The target is bL21, a protein of the large ribosomal subunit, from an Omnitrophica bacterium.

Target sequence: MYVIVQSGARQYKATKGDLIDVDRLDKEVGKTVKLDKVLLSCSGKKVEIGEPFIKKAFVTCEVVSHLRGPKTVFFMYKRRKSCKTKVGSRRDFTKLKVKDITIE

Starting nanobody, numbered sequentially along the chain: EVQLQASGGGFVQPGGSLRLSCAASGSISGIYVVGWFRQAPGKEREFVSAILLEDPDISYYADSVKGRFTISRDNSKNTVYLQMNSLRAEDTATYYCAPPGAYYDPRYYDYWGQGTQVTVSS

A model of the two together, with the target as the first chain:
């Protein structure tokens, strides 16, 4: 059984026991987090898809750590002229341990 | 990082067909489900269809389009399609493709393109 769950702007495939790196959450290490934006569940041949989220579905996770990802470089363009500017940025992540998946 | 752009709209008579395309530019990391949405003037945006990218046989349709619309994916082109058959006047709207949750959150506007207009009129 797995689900597709949304956290922030990204989607994640989650199975009980997985470690997933989601966009940084404001939760302390060791605390429990419920991810309730469940888009899809798949259990054997049974598939349920939400519109956009499945009601009464959530993923129970434990916060394992917070991580800082590698620096990302991108170009900026001005609207009326082609002007390239390099801008560096970093993404922060929270590592979650998937403890349980609940679908009612 | 990733932008989903809908295209393929146009003018069609009732009972006609159109195929919309949703092309991804950039990395699709972090996108497992892609949805089609539509918004008619003066109405709320509504869900049309969704597909799981890694297994395109897993798809879903709003009741209003079930049996008339088919969502699919072309793995070779990294493109999601919406085949719209038996079109009706009430299908007239601007159509968008996006990850379903991102549709409702302005912070994730970069997932949404300008959409593509579908007009069904006799």
């Amino acid at each position: 059984m797995y689900v597709i769950v949304q956290s922030g702007a990204r989607q994640y495939k989650a199975t009980k026991g997985d470690l997933i790196d989601v966009d940084r959450l404001d939760k302390e290490v060791g605390k429990t987090v419920k991810l309730d934006k469940v888009l899809l569940s798949c259990s054997g041949k049974k598939v349920e898809i939400g519109e956009p989220f499945i009601k009464k579905a959530f993923v129970t996770c434990e916060v394992v750590s917070h991580l800082r990802g590698p620096k990302t470089v991108f170009f900026m363009y001005k609207r009326r002229k082609s002007c390239k500017t390099k801008v560096g940025s970093r993404r922060d992540f929270t590592k979650l341990k998937v403890k349980d998946i609940t679908i009612e | 990082e990733v932008q989903l752009q809908a295209s393929g709209g146009g003018f069609v008579q009732p009972g006609g067909s159109l195929r919309l395309s949703c092309a991804a530019s950039g990395s699709i990391s972090g996108i497992y489900v892609v949805g089609w949405f539509r918004q008619a003037p003066g109405k709320e945006r509504e869900f049309v269809s969704a597909i799981l990218l890694e297994d395109p046989d897993i798809s879903y349709y709003a009741d209003s389009v079930k049996g008339r619309f088919t969502i699919s994916r072309d793995n070779s082109k990294n493109t999601v399609y919406l085949q719209m058959n038996s079109l009706r006047a009430e299908d007239t709207a601007t159509y968008y493709c996006a990850p379903p949750g991102a549709y409702y959150d302005p912070r994730y506007y970069d997932y949404w393109g300008q959409g593509t207009q579908v007009t069904v009129s006799s």

The site spans strands and loops, including the target's G8–K13 stretch and hydrophobic I4, L39, L40 and V47. All structures and binding outcomes here are computed, not measured. Mutations are always in the binder, and each variant builds on the running best.

## Variant 1

Q: Binder Y32 in CDR1 lies against target I4, Q11, Y12 and K13, while I31 and CDR3's P99 graze target Q11. What does I31V/Y32E/P99M do?

A: Predicted binding is reduced, and no reliable pose emerges. Swapping a well-packed ring for a charge may be responsible, but no mutation is isolated.

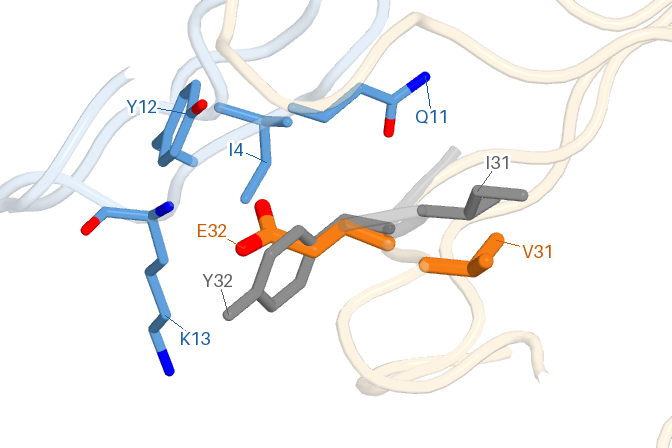
Y32E and I31V overlaid on the earlier pose, with old side chains gray, new ones orange and target I4, Q11, Y12 and K13 blue. In every panel, a dashed line is a polar contact in that particular model; the text counts only contacts that most of the models share.

## Variant 2

Q: Binder G30 hydrogen-bonds to target Q11, backbone to backbone. In CDR2, L52 touches target L40, and I58 target V47 and I49. How does G30S/L52N/I58V fare?

A: Predicted binding is essentially unchanged, so the starting design stays. S30 keeps the bond and adds target R10, N52 still touches target L40, and V58 loses target I49. Small gains and losses may cancel.

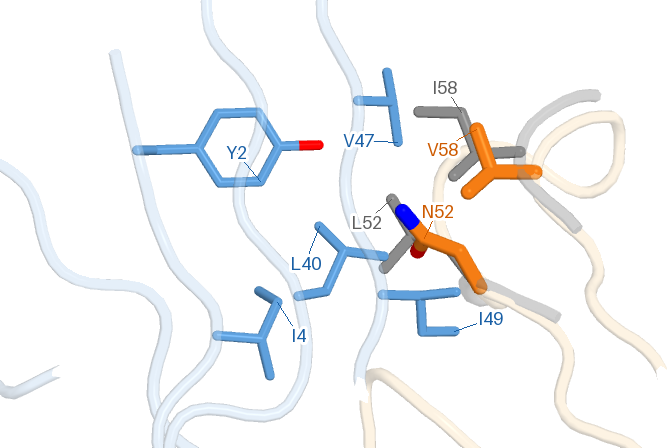
I58V and L52N beside target L40, V47 and I49.

## Variant 3

Q: What about I58F, at the binder's contact with target V47 and I49?

A: It is predicted to be harmful, leaving the pose uncertain. Phenylalanine is hydrophobic too, but its ring may fit poorly.

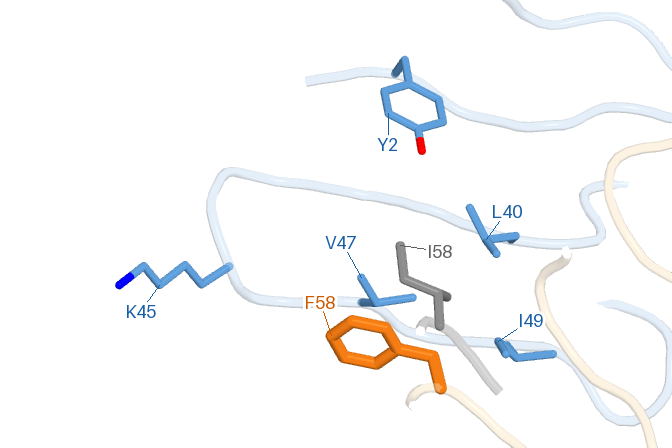
I58F near target L40, V47 and I49.

## Variant 4

Q: Binder G30 and Y32 both bond to target Q11, and CDR3's Y108 rests on target G8 and A9. What follows from G30N/Y32F/Y108R?

A: Predicted binding is reduced. With no dependable pose, the cause could lie in either loop.

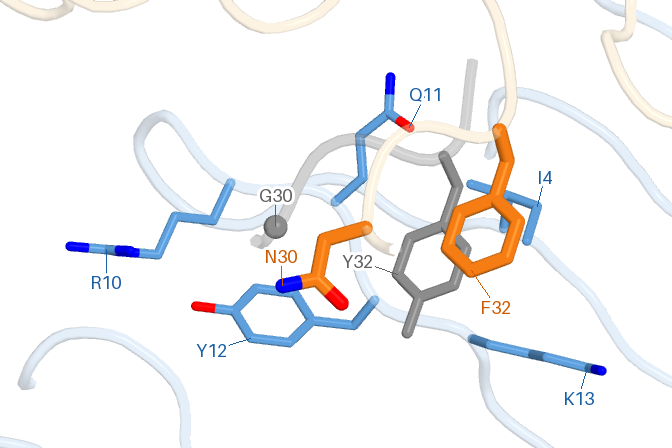
Y32F and G30N near target R10, Q11 and Y12.

## Variant 5

Q: In CDR3, binder P100 touches target L39 and P52, and Y104 touches target P52. I31 grazes target Q11. What does I31V/P100K/Y104D do?

A: Predicted binding is greatly improved, making this the running best. K100 keeps proline's contacts and hydrogen-bonds to the target backbone at G50 and P52. Its own backbone, now with the NH that proline lacks, bonds to target Q11. V31 still grazes that residue, and D104 makes no lasting contact. The lysine is a plausible cause, though the mutations arrive together.

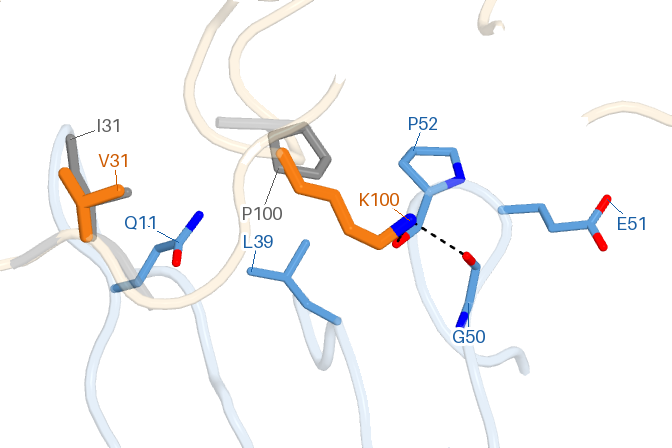
P100K and I31V with target Q11, L39, G50 and P52.

## Variant 6

Q: Binder L52 now sits against target I4. How does L52I fare?

A: Predicted binding is sharply reduced, with no trustworthy pose. Branching nearer the backbone might disturb the fit, but the contacts don't explain why asparagine was tolerated earlier.

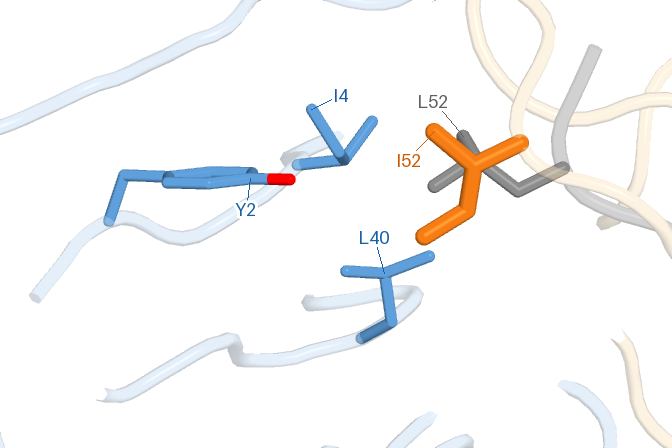
L52I near target Y2, I4 and L40.

## Variant 7

Q: Binder Y32 and L52 share target I4, and CDR3's A102 brushes target Q6. What about Y32F/L52H/A102R?

A: The combination is predicted to be very harmful, and its placement is uncertain. Even the conservative Y32F removes a hydroxyl, but any of these mutations could be responsible.

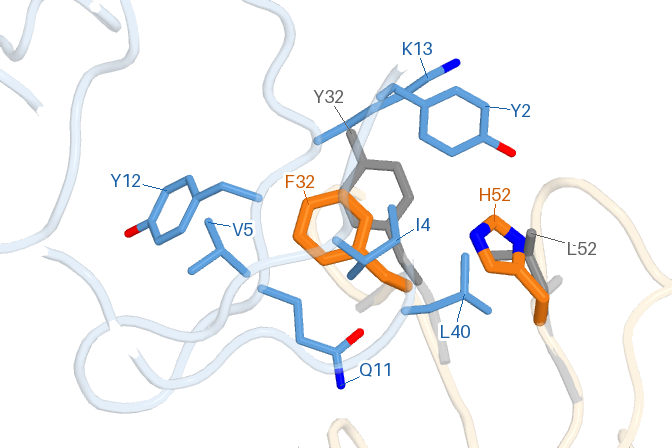
Y32F and L52H overlaid on the earlier pose, near target I4, Q11 and L40.

## Variant 8

Q: Binder Y108 lies on target G8 and A9 and hydrogen-bonds to their backbone. What does Y108W do?

A: Predicted binding is greatly reduced, and no clear pose remains. Tryptophan is bulkier and lacks the hydroxyl, so it probably cannot reproduce tyrosine's fit against this loop.

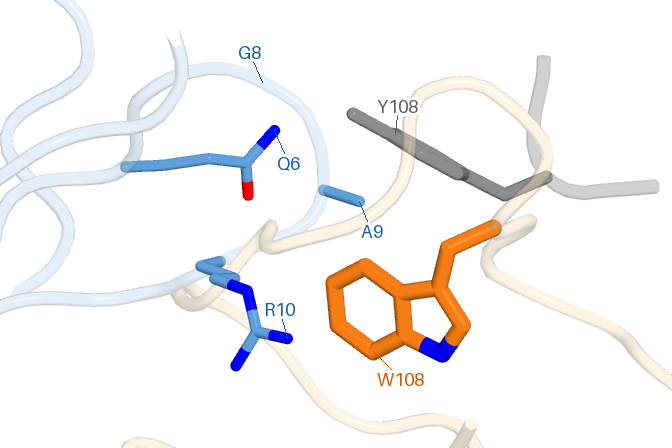
Y108W overlaid on the earlier pose, beside target G8 and A9.

## Variant 9

Q: Binder Y32 covers target I4 and Q11–K13, D105 skims target K37, and Y108 holds target G8 and A9. How does Y32R/D105L/Y108F fare?

A: It is predicted to be very harmful, without a reliable pose. Arginine near target K13 and the lost Y108 hydroxyl are both suspects.

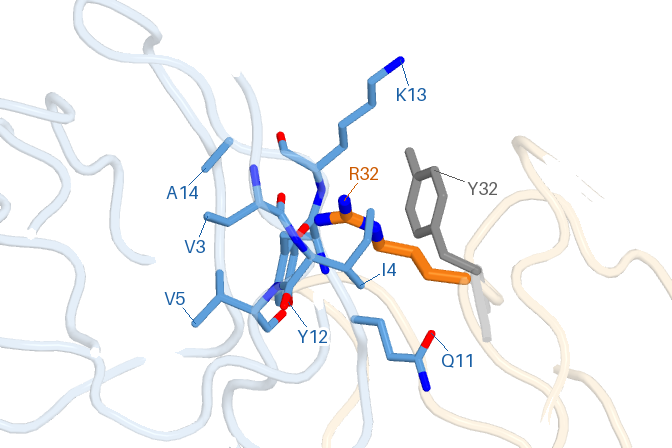
Y32R overlaid on the earlier pose, near target I4, Y12 and K13.

## Variant 10

Q: Binder R107 sits near the like-charged target K37. What happens with Y32A/R107N/Y108F, which also replaces the tyrosines on target Y12 and A9?

A: Predicted binding is strongly reduced, and the pose is unresolved. Any relief from repulsion seems outweighed by the other changes.

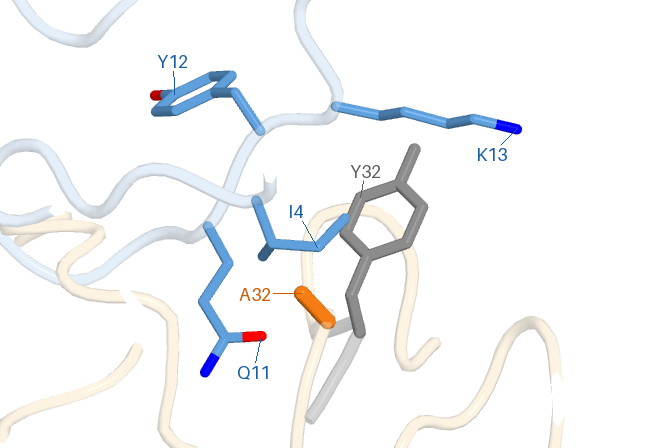
Y32A overlaid on the earlier pose, near target I4, Q11 and Y12.

## Variant 11

Q: Binder V33 in CDR1 touches target I4, and its backbone bonds to target Q11. What does V33I do?

A: It is predicted to be helpful and joins the running best. I33 keeps both interactions and reaches target L40, although binder Y108 loses its bond to target A9. The extra carbon probably fills hydrophobic space while preserving valine's branching.

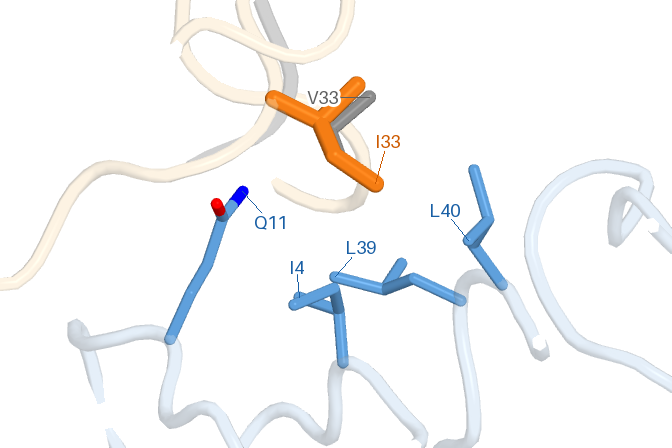
V33I with target I4, Q11, L39 and L40.

## Variant 12

Q: Binder Y32, I33 and L52 all meet target I4. What about Y32S/I33T/L52T?

A: Predicted binding is heavily reduced, with no convincing pose. Smaller polar side chains likely cover this hydrophobic patch poorly.

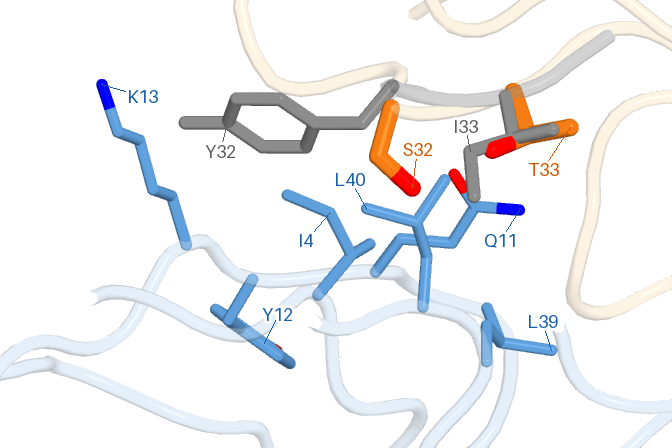
Y32S and I33T overlaid on the earlier pose, near target I4, Q11 and L40.

## Variant 13

Q: Binder Y108 still lies on target G8 and A9, bonding to the former's backbone. How does Y108R fare alone?

A: It is predicted to be harmful. R108 finds no stable partner, and the salt bridge from binder E1 to target R10 disappears. A flexible, charged chain seems a poor substitute for the flat ring.

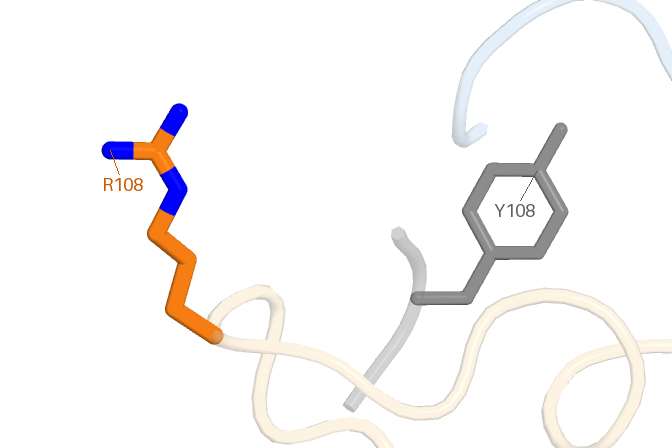
Y108R with the old binder overlaid on the new pose, and no target residue close enough to draw.

## Variant 14

Q: Binder I58 now contacts only target V47. What does I58H do?

A: Predicted binding is greatly reduced. H58 still touches target V47, while binder L52 leaves target I4 and binder K100 gains target I49. These shifts hardly explain so large a drop, but as with phenylalanine, a ring may not suit this spot.

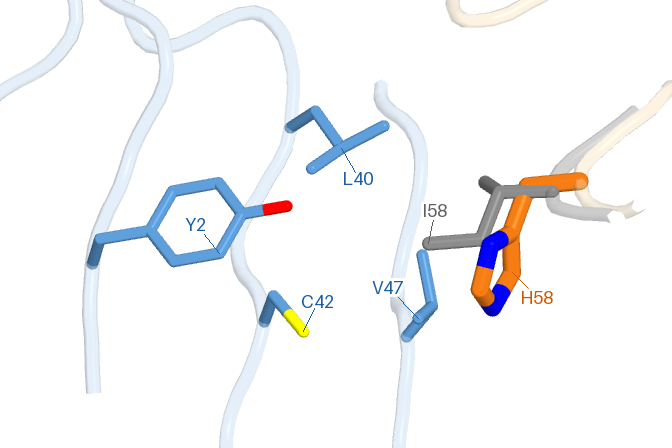
I58H near target L40, C42 and V47.

## Variant 15

Q: In CDR3, binder G101 skims target Q6, L39, P52 and F53, R107 neighbors target K37, and Y108 holds target G8 and A9. What about G101A/R107A/Y108A?

A: The set is predicted to be very harmful. A101 only brushes target Q6 and Q11, and the other new alanines make no steady contact. Losing the tyrosine probably contributes.

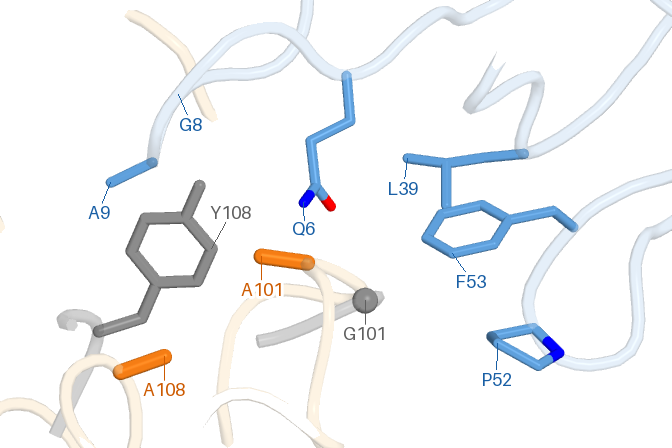
G101A and Y108A near target Q6, G8, A9 and P52.

## Variant 16

Q: Binder V31 grazes target Q11, while Y32 and L52 press on target I4. How does V31L/Y32W/L52Y fare?

A: Predicted binding is sharply reduced, and the pose is in doubt. Every replacement is larger, so crowding is plausible.

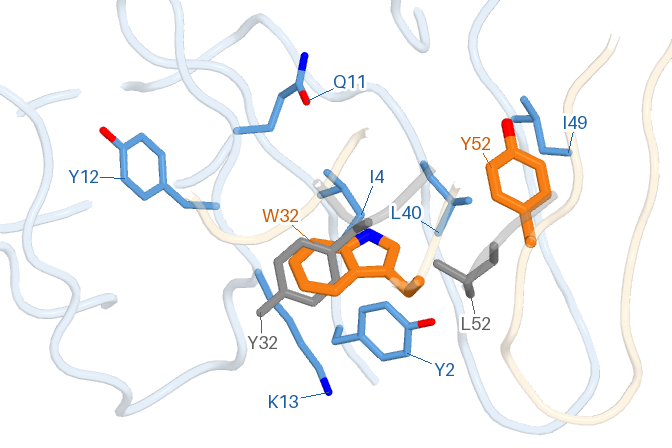
Y32W and L52Y near target I4, Y12 and L40.

## Variant 17

Q: Binder G30 bonds to target Q11, G101 skims target Q6, and Y108 bonds to target G8. What does G30S/G101L/Y108K do?

A: Predicted binding is greatly reduced. L101 settles against target Q6 and A9, but S30 loses its backbone bond and K108 has no lasting partner. The new packing apparently cannot offset these losses.

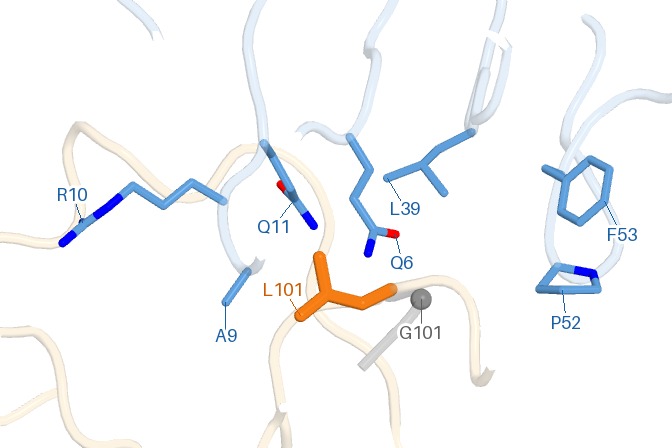
G101L near target Q6, A9 and Q11.

## Variant 18

Q: What about G101L alone, where the binder lightly touches target Q6, L39, P52 and F53?

A: It is predicted to be harmful, though less so than the combination. L101 again meets target Q6 and A9, and binder A102 gains target Q6 and F53. However, binder S29 loses its bond to target R10, and binder L52 leaves target I4. The added bulk may nudge the nanobody out of position.

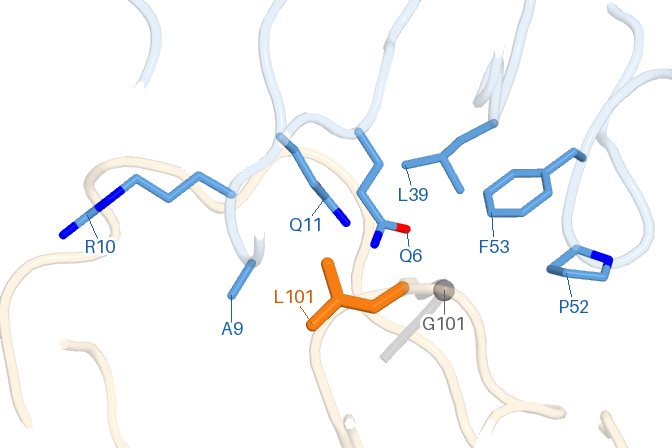
G101L near target Q6, A9 and F53.

## Variant 19

Q: Binder K100 lies along target L39 and P52 and bonds to target Q11 and G50. How does K100M fare?

A: Predicted binding is strongly reduced. M100 keeps target P52 and the backbone bond to target Q11, but loses target L39 and G50. Methionine has similar length but no amino group, suggesting that lysine's polar tip matters.

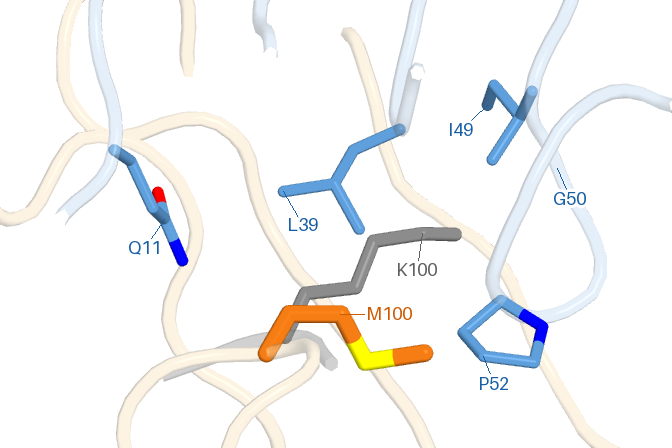
K100M near target Q11, L39, G50 and P52.

## What the predictions favor

The best design is variant 11, carrying I31V/V33I/P100K/Y104D. Its predicted binding is greatly improved over the start, and its modelled interface is moderately confident.

Final sequence: EVQLQASGGGFVQPGGSLRLSCAASGSISGVYIVGWFRQAPGKEREFVSAILLEDPDISYYADSVKGRFTISRDNSKNTVYLQMNSLRAEDTATYYCAPKGAYDDPRYYDYWGQGTQVTVSS

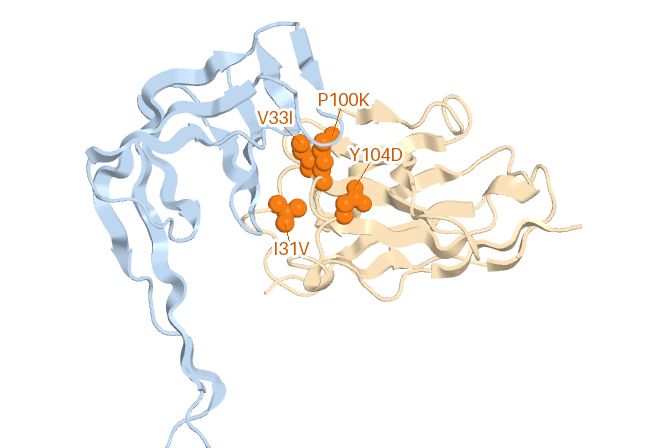
The final complex, with the target pale blue, the binder pale orange and mutated side chains as orange spheres.

The predictions favor a binder whose CDR1 backbone hydrogen-bonds along target R10 and Q11, with isoleucine at binder 33 covering target I4 and L40. In CDR3, they favor lysine at 100 reaching the target G50 backbone, a compact glycine at 101, and tyrosine at 108 against target G8 and A9.

Binder Y32 looks worth keeping: every variant replacing it loses a reliable pose, although none changes it alone. In CDR2, leucine at 52 is preferred to isoleucine, and 58 suits a branched aliphatic side chain by target V47. Binder E1 and E54 supply salt bridges to target R10 and K13.

The predictions discourage rings at binder 58, bulk at 101, loss of the amino group at 100, and replacement of either Y32 or Y108.